Mutating a nanobody against a DUF4228 domain-containing protein

The target is a DUF4228 domain-containing protein from Mesangiospermae.

Target sequence: MGACTSSPRSKASKGGANFIRRPLTAKVIHVDGRMQELKVSVAAKNVTSQNPDHFLCSSESMSINTWVPHVPDEEKLQLGQIYFLLPVSQFHNKPITLKDLCVLAIKASSAIGHDS

Starting nanobody, numbered sequentially along the chain rather than by an antibody scheme: QVQLQESGGGLVQPGGSLTLSCAASGYTFSTYIMGWFRQAPGKENEGVAAISSNGGSTTYADSVKGRFTISRDNAKDTVYLRMNSLKPEDTAIYYCASGVVLGLEAEYYSYWGQGTQVTVSS

Folding the sequences together gives this model.
């Protein structure tokens, strides 16, 4: 199973056959698996000011064994995008590992799937 | 529920071309990164190509660069893999997958299709 557990659990879902399309939101995934949905495009600092010692990262900007890029405070979060809200203490001075990325990917899928 | 369905596989001669499609349903397709993976008999699952949610960034395995092109149409909830200059070593079951981290590691992807067979043989 390598550095993270792969999960086939999503294929056991018996959720409804009909998916109701919703307006796009920006999705902010916390490391504990909670999700905040933003219906309007706000600057990143609107989220980080409510979460001291955390920073935002676009999910698509992360690469294994690189430093996690911060979303700048004044940058508007885009609707339809997924962001992680990460603790500075865990990610500030070390490259993100495969295990970290797998854990974050699983938490995001779980949080978004619960919302459907 | 999320459903991914591949199509367009088949038998093709070396040097030929084939385009795979993957239709997505049951979620907001335009939010997710899409990837194509392949598994040949007796080999590990291998990431082939991945594309960002808006289509602006792509990545490819070295073995397919210059021959394969991933694309997506968010209005049709579909991702494509155009395969040119096919070789016998491209023979595999091809899977589309959906996730939130851009890259070719299978562990980044949470939703998987059933696969479509591509066979390159004379």
């Amino acid at each position: 199973m390598g550095a993270c557990t792969s999960s086939p659990r999503s294929k056991a879902s018996k959720g409804g056959a009909n998916f109701i399309r919703r307006p796009l939101t920006a999705k902010v995934i916390h490391v504990d698996g909670r999700m905040q949905e933003l219906k309007v495009s706000v600057a990143a600092k609107n989220v980080t000011s409510q979460n001291p010692d955390h920073f935002l990262c676009s999910s698509e900007s992360m690469s294994i064994n690189t430093w996690v890029p911060h979303v700048p405070d004044e940058e508007k979060l885009q609707l339809g995008q997924i962001y992680f809200l990460l603790p500075v203490s865990q990610f500030h001075n070390k490259p993100i590992t495969l295990k970290d990325l797998c854990v974050l990917a699983i938490k995001a899928s779980s949080a978004i799937g619960h919302d459907s | 529920q999320v459903q991914l369905q591949e199509s367009g596989g088949g038998l093709v001669q070396p040097g030929g071309s084939l385009t795979l499609s993957c239709a997505a349903s049951g979620y907001t397709f335009s939010t997710y990164i899409m990837g194509w993976f392949r598994q040949a008999p007796g080999k590990e699952n291998e990431g082939v190509a991945a594309i960002s949610s808006n289509g602006g960034s792509t990545t490819y395995a070295d073995s397919v660069k210059g021959r394969f092109t991933i694309s997506r149409d968010n209005a049709k909830d579909t991702v494509y893999l155009r395969m040119n200059s096919l070789k016998p070593e491209d023979t595999a079951i091809y899977y589309c997958a959906s996730g939130v981290v851009l890259g070719l590691e299978a562990e980044y992807y949470s939703y998987w299709g059933q696969g479509t067979q591509v066979t390159v043989s004379s």

All structures and binding outcomes described here are computed, not measured.

1. Compared with the starting design, does lysine in place of the binder's Tyr27 improve binding? Result: No, predicted binding declines sharply. The tyrosine, in CDR1, only grazes target Phe19, yet with lysine the binder cannot be placed reliably. So faint a contact does not explain the loss; the aromatic ring may help support its own loop. The starting design remains the running best.

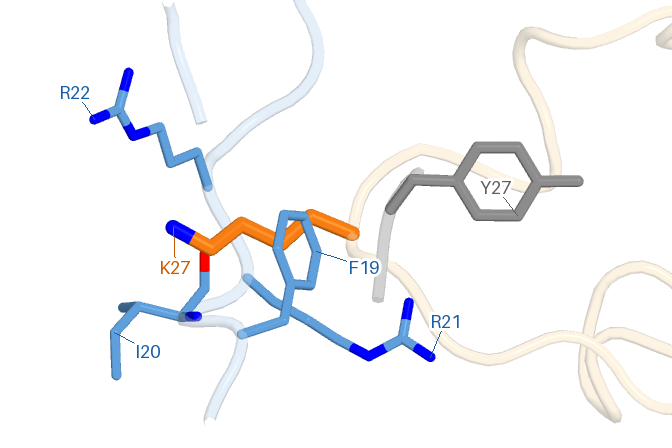
Lysine in place of Tyr27, laid onto the earlier pose, with the old side chain gray, the new one orange and target Phe19, Ile20, Arg21 and Arg22 blue. Each close-up shows one of several predicted models, with close polar atoms joined by dashes; some don't hold up in repeat predictions, and the text doesn't count them.

2. Is isoleucine in place of the binder's Glu107 favourable or unfavourable for binding? Result: Unfavourable, by prediction, so glutamate stays. Both side chains rest against target Cys4 and Cys102 from this CDR3 position. Trading a charge for a branched hydrocarbon brings no new partner, which suggests that hydrophobicity alone is not enough here.

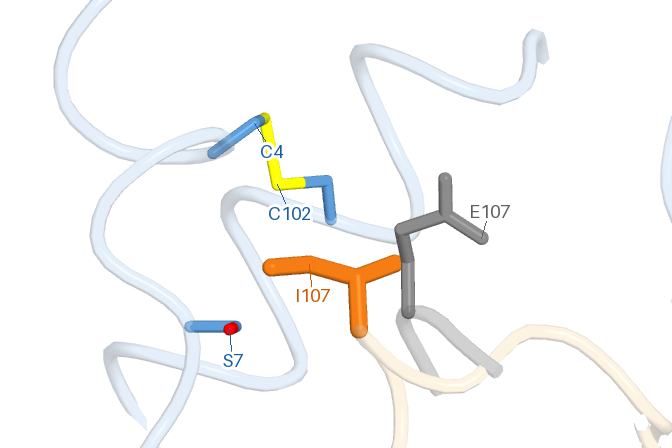
Isoleucine in place of Glu107, with target Cys4, Ser7 and Cys102.

3. How does glutamate in place of the binder's Tyr111 change affinity for the target? Result: It probably leaves predicted affinity about unchanged. This CDR3 tyrosine only brushes target Gly113, and glutamate finds no lasting partner. The pose shifts and binder Tyr32 gains contact with target Ile82. Position 111 seems to contribute little directly, and the mutation is not kept.

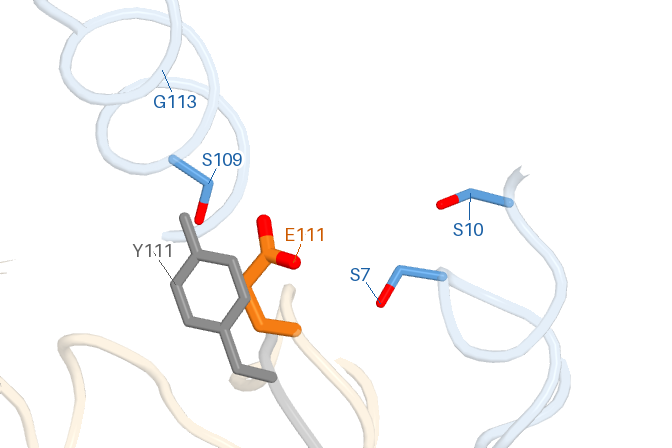
Glutamate in place of Tyr111, with target Ser7, Ser10, Ser109 and Gly113.

4. Does asparagine in place of the binder's Ser53 impair binding? Result: Yes, modelled binding is severely impaired. Ser53, in CDR2, hydrogen-bonds to target Glu60 and Gln81, and its backbone also bonds to Glu60. With asparagine no dependable pose emerges. An amide can form hydrogen bonds too, but it is probably too large for the spacing that suits a hydroxyl. Serine stays.

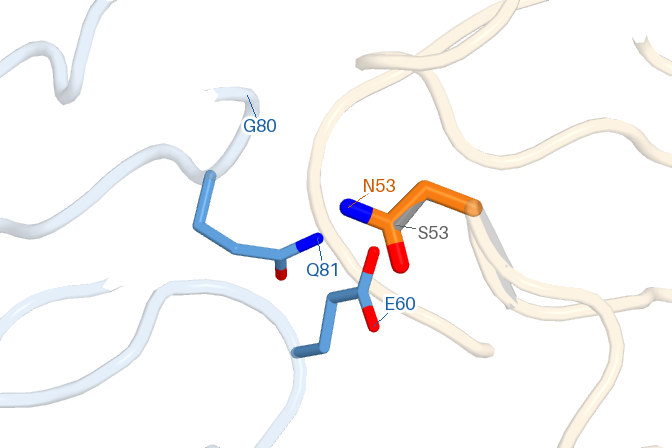
Asparagine in place of Ser53, laid onto the earlier pose, with target Glu60, Gly80 and Gln81.

5. Does methionine in place of the binder's Thr31 give the target a stronger partner than the running best? Result: No, a much weaker one is predicted. Thr31, in CDR1, hydrogen-bonds to the backbone of target Gly80 and leans on target Ile82. Methionine leaves the binding pose uncertain, plausibly because it is longer and has no hydroxyl to offer that backbone. Threonine stays.

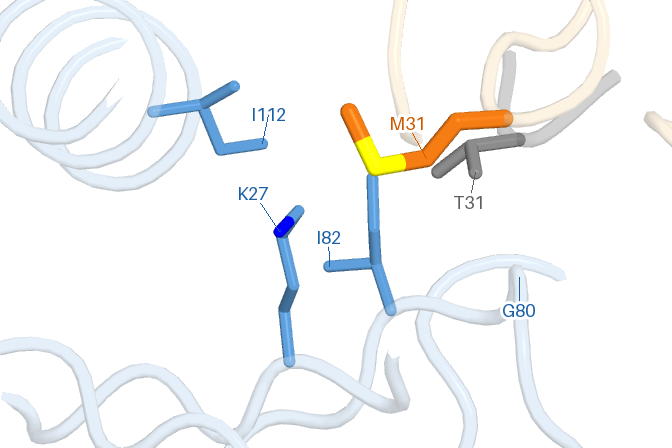
Methionine in place of Thr31, with target Lys27, Gly80, Ile82 and Ile112.

6. Compared with the running best, does leucine in place of the binder's Ser53 improve binding? Result: No, computed binding falls steeply. Leucine's side chain cannot make serine's hydrogen bonds to target Glu60 and Gln81, and no convincing complex forms in the model. Nonpolar bulk appears ill suited to this polar spot, and the mutation is dropped.

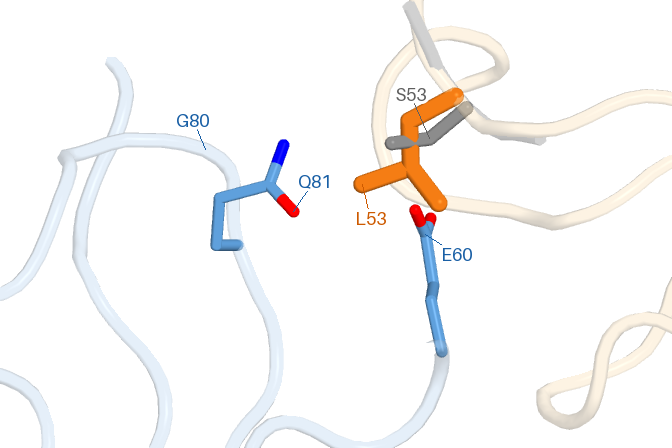
Leucine in place of Ser53, laid onto the earlier pose, with target Glu60, Gly80 and Gln81.

7. Is tyrosine in place of the binder's Ser110 favourable or unfavourable for binding? Result: Strongly unfavourable in the prediction. The CDR3 serine hydrogen-bonds to Ser109 on a target helix, whereas the tyrosine variant has no trustworthy placement. Tyrosine keeps a hydroxyl but carries it at the far end of a large ring, which likely crowds the helix. Serine is retained.

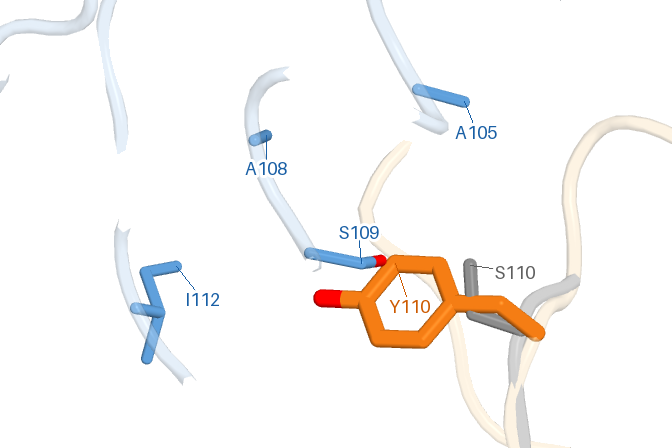
Tyrosine in place of Ser110, laid onto the earlier pose, with target Ala105, Ala108, Ser109 and Ile112.

8. How does alanine in place of the binder's Val100 change affinity? Result: It is expected to lower it greatly. Val100, in CDR3, nestles against target Ile82, Ala105 and Ala108 while its backbone hydrogen-bonds to target Ser59. With alanine the pose becomes unreliable. A lone methyl group probably underfills this hydrophobic patch between strand and helix, so valine stays.

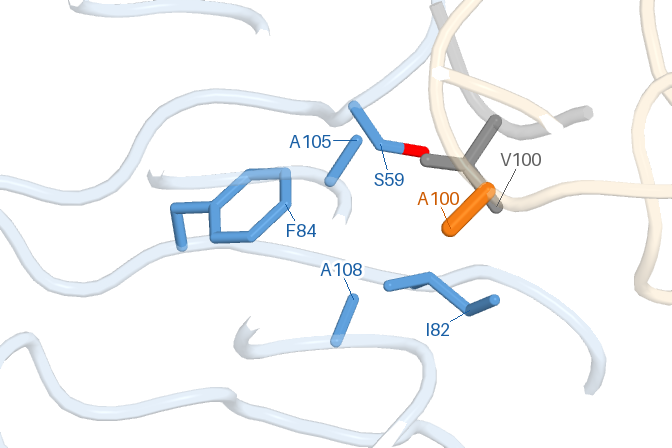
Alanine in place of Val100, with target Ser59, Ile82, Phe84, Ala105 and Ala108.

9. Does alanine in place of the binder's Ile33 impair binding? Result: No, it improves predicted binding. Isoleucine at this CDR1 position presses on target Glu60, which alanine hardly reaches. Meanwhile CDR3 gains contacts: binder Val100 with target Phe84, binder Leu102 with target Glu60, and binder Glu105 with target Ile64. Removing bulk may let CDR3 settle more closely onto the target. The Ala33 design becomes the running best.

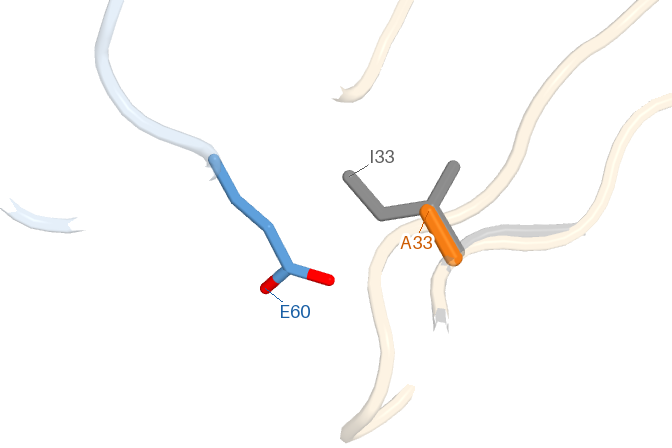
Alanine in place of Ile33, with target Glu60.

10. Does valine in place of the binder's Ser110 give the target a stronger partner than the running best? Result: No, a weaker one in the model. Valine lies against target Ser109 and makes a backbone hydrogen bond to target Ser10, but serine's hydrogen bond to Ser109 is gone. The new contacts apparently do not repay that loss, and valine is set aside.

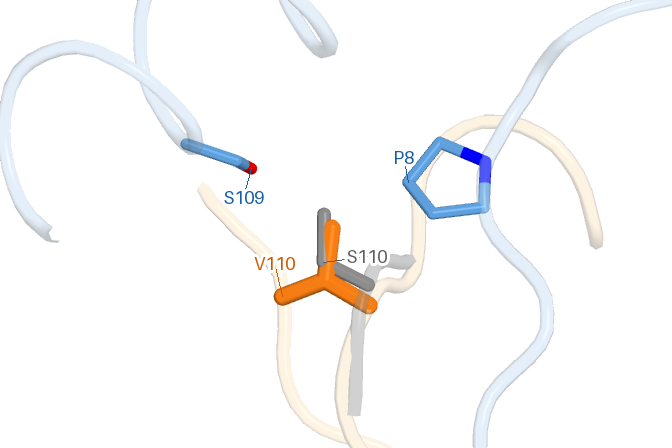
Valine in place of Ser110, with target Pro8 and Ser109.

11. Compared with the running best, which now carries Ala33, does leucine in place of the binder's Ser53 improve binding? Result: No, predicted binding again declines sharply. As in round 6, a serine bonded to target Glu60 and Gln81 gives way to a variant with no settled pose. Trimming position 33 does not seem to relax the need for serine, which stays.

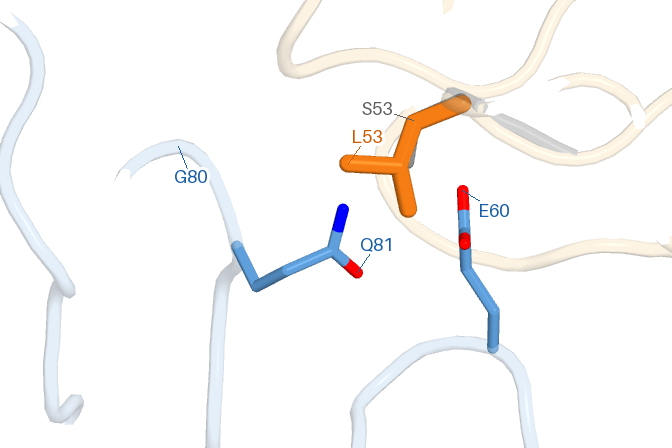
Leucine in place of Ser53, laid onto the Ala33 design's pose, with target Glu60, Gly80 and Gln81.

12. Is glycine in place of the binder's Leu102 favourable or unfavourable for binding? Result: Highly unfavourable, as computed. This CDR3 leucine has rested on target Glu60 since round 9, and the glycine variant cannot be positioned with confidence. Glycine removes the side chain and loosens the backbone, either of which could be responsible. Leucine is kept.

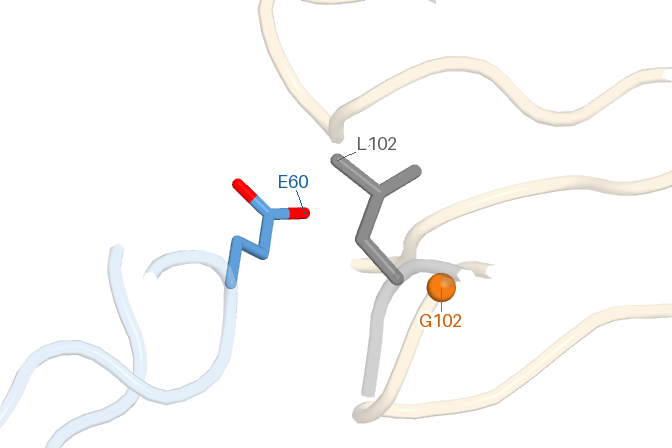
Glycine in place of Leu102, laid onto the earlier pose, with target Glu60.

13. How does threonine in place of the binder's Leu102 change affinity? Result: It is predicted to lower it greatly. Threonine is shorter and more polar than the leucine that covers target Glu60, and it too yields no credible pose. Since threonine lacks glycine's flexibility, the loss of leucine's reach and nonpolar surface better explains both rounds. The running best is unchanged.

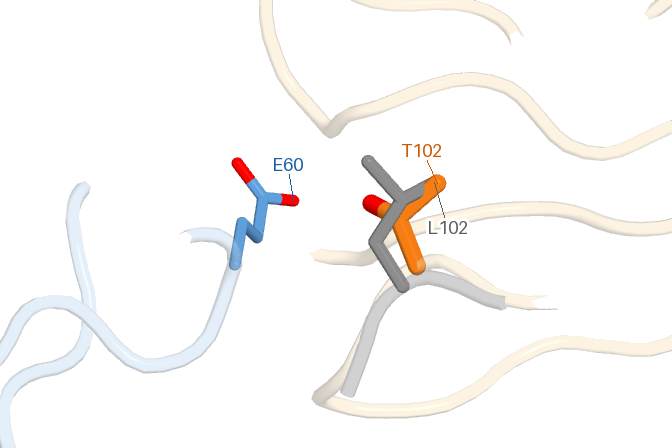
Threonine in place of Leu102, laid onto the earlier pose, with target Glu60.

14. Does valine in place of the binder's Tyr27 impair binding? Result: Yes, modelled binding is impaired. Where tyrosine skims target Phe19, valine sits against target Arg22. The pose shifts, and binder Tyr32 loses contact with target Ile112. This fits the idea that the ring helps position CDR1 in a way a small hydrophobic side chain cannot. Tyrosine stays.

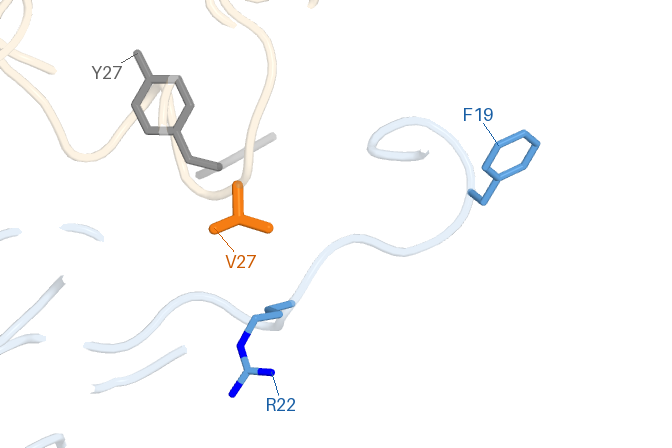
Valine in place of Tyr27, with target Phe19 and Arg22.

15. Does isoleucine in place of the binder's Thr31 give the target a stronger partner than the running best? Result: No, a far weaker one is expected. The binder adopts a different pose, in which residue 31 leaves target Gly80 and Ile82, meets target His30 and Asp32, and makes a backbone hydrogen bond to target Asn51. Isoleucine branches like threonine but, like methionine, is larger and lacks the hydroxyl, which probably helps anchor the original pose. Threonine is retained.

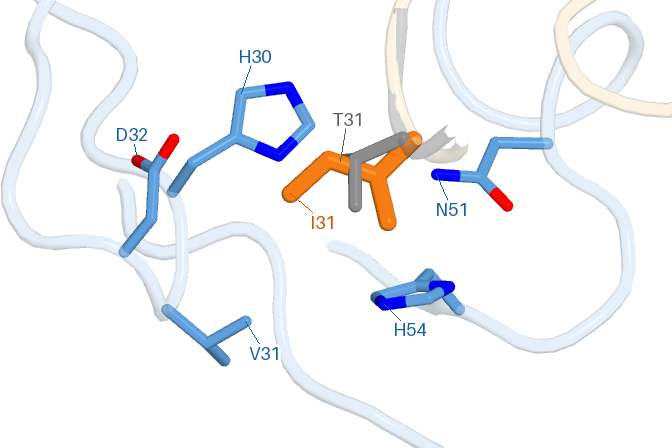
Isoleucine in place of Thr31, with the old binder laid onto the new pose beside target His30, Val31, Asp32, Asn51 and His54.

16. Compared with the running best, does leucine in place of the binder's Glu107 improve binding? Result: Yes, predicted binding improves. Leucine keeps the contacts with target Cys4 and Cys102 and extends them to target Thr5 and Ser6, although binder Glu105 and Tyr108 lose touch with target Ile64. Leucine branches farther from the backbone than isoleucine and may fit the target's N-terminal loop better. However, round 2 tested isoleucine before Ala33 was present, so shape is not the only difference. Leu107 joins Ala33 in the running best.

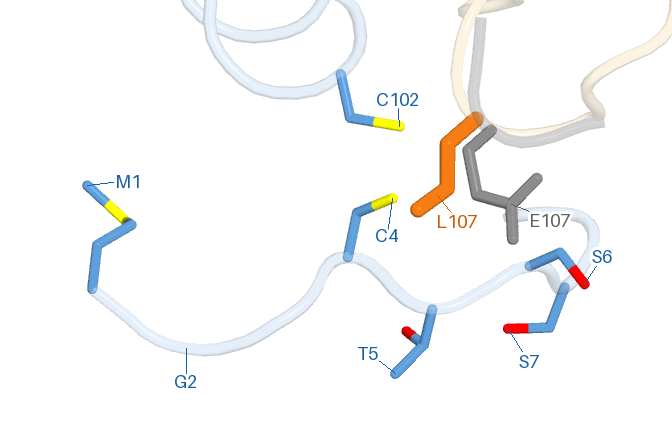
Leucine in place of Glu107, with target residues including Cys4, Thr5, Ser6 and Cys102.

17. Is asparagine in place of the binder's Ser110 favourable or unfavourable for binding? Result: Very unfavourable in the model. Asparagine still hydrogen-bonds to target Ser109 and also packs against it, so the contacts do not explain the drop. Tyrosine, valine and asparagine are all larger than serine, which hints at a size limit. Serine stays.

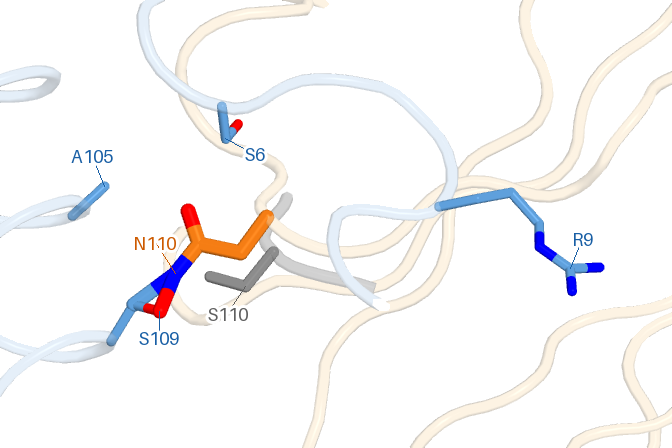
Asparagine in place of Ser110, with target Ser6, Arg9, Ala105 and Ser109.

18. How does glutamate in place of the binder's Tyr27 change affinity? Result: The prediction is that it lowers it. Tyrosine's light touch on target Phe19 gives way to glancing contacts with target Arg22, Ile112 and Ser116. As the pose shifts, binder Thr28 picks up target Leu24 and binder Leu107 loses target Thr5. Again the ring may matter mainly for loop shape, and the mutation is not kept.

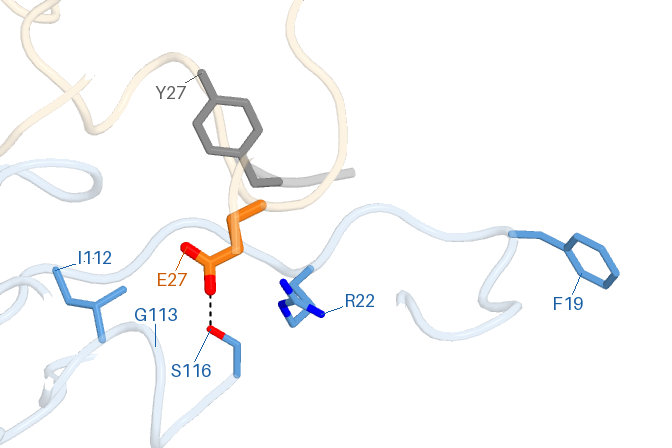
Glutamate in place of Tyr27, with target Phe19, Arg22, Ile112, Gly113 and Ser116.

The best design overall carries alanine in place of Ile33 and leucine in place of Glu107. It is predicted to bind far better than the starting nanobody, and its interface is modelled with confidence.

Final sequence: QVQLQESGGGLVQPGGSLTLSCAASGYTFSTYAMGWFRQAPGKENEGVAAISSNGGSTTYADSVKGRFTISRDNAKDTVYLRMNSLKPEDTAIYYCASGVVLGLEALYYSYWGQGTQVTVSS

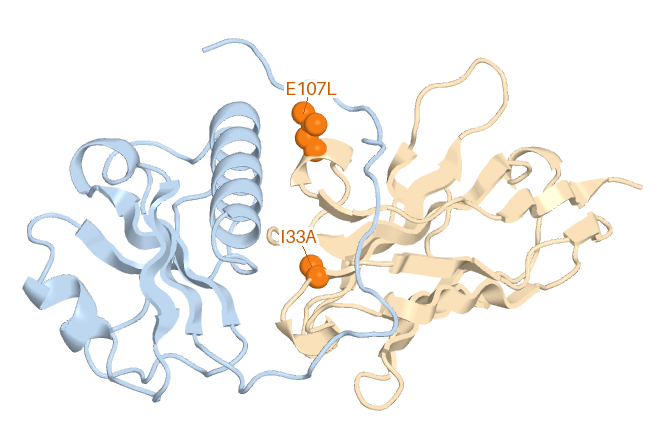
The whole final complex, with the target pale blue, the binder pale orange and the binder's Ala33 and Leu107 side chains as orange spheres.

The predictions favour a binder with small hydroxyl-bearing side chains at its polar anchors: Thr31 for the backbone of target Gly80, Ser53 for target Glu60 and Gln81, and Ser110 for target Ser109. Every larger replacement tried at these positions weakens predicted binding, even those able to form hydrogen bonds.

In CDR3 they favour nonpolar side chains of suitable size and shape: Val100 against target Ile82, Phe84 and Ala108, Leu102 over target Glu60, and Leu107 against target Cys4, Thr5, Ser6 and Cys102. A small alanine at binder position 33 seems to give this loop room. Binder Val101, Glu105 and Tyr108 also line the helical surface formed by target Leu98, Leu101 and Ala105, and framework Gln1 and Trp112 reach the target's N-terminal loop, though none of these was mutated.

The predictions argue against enlarging the polar anchors, shrinking binder Val100 or Leu102, or assuming that any hydrophobic residue will serve at position 107. They also favour keeping binder Tyr27, which scarcely meets the target yet loses predicted affinity with every replacement tried.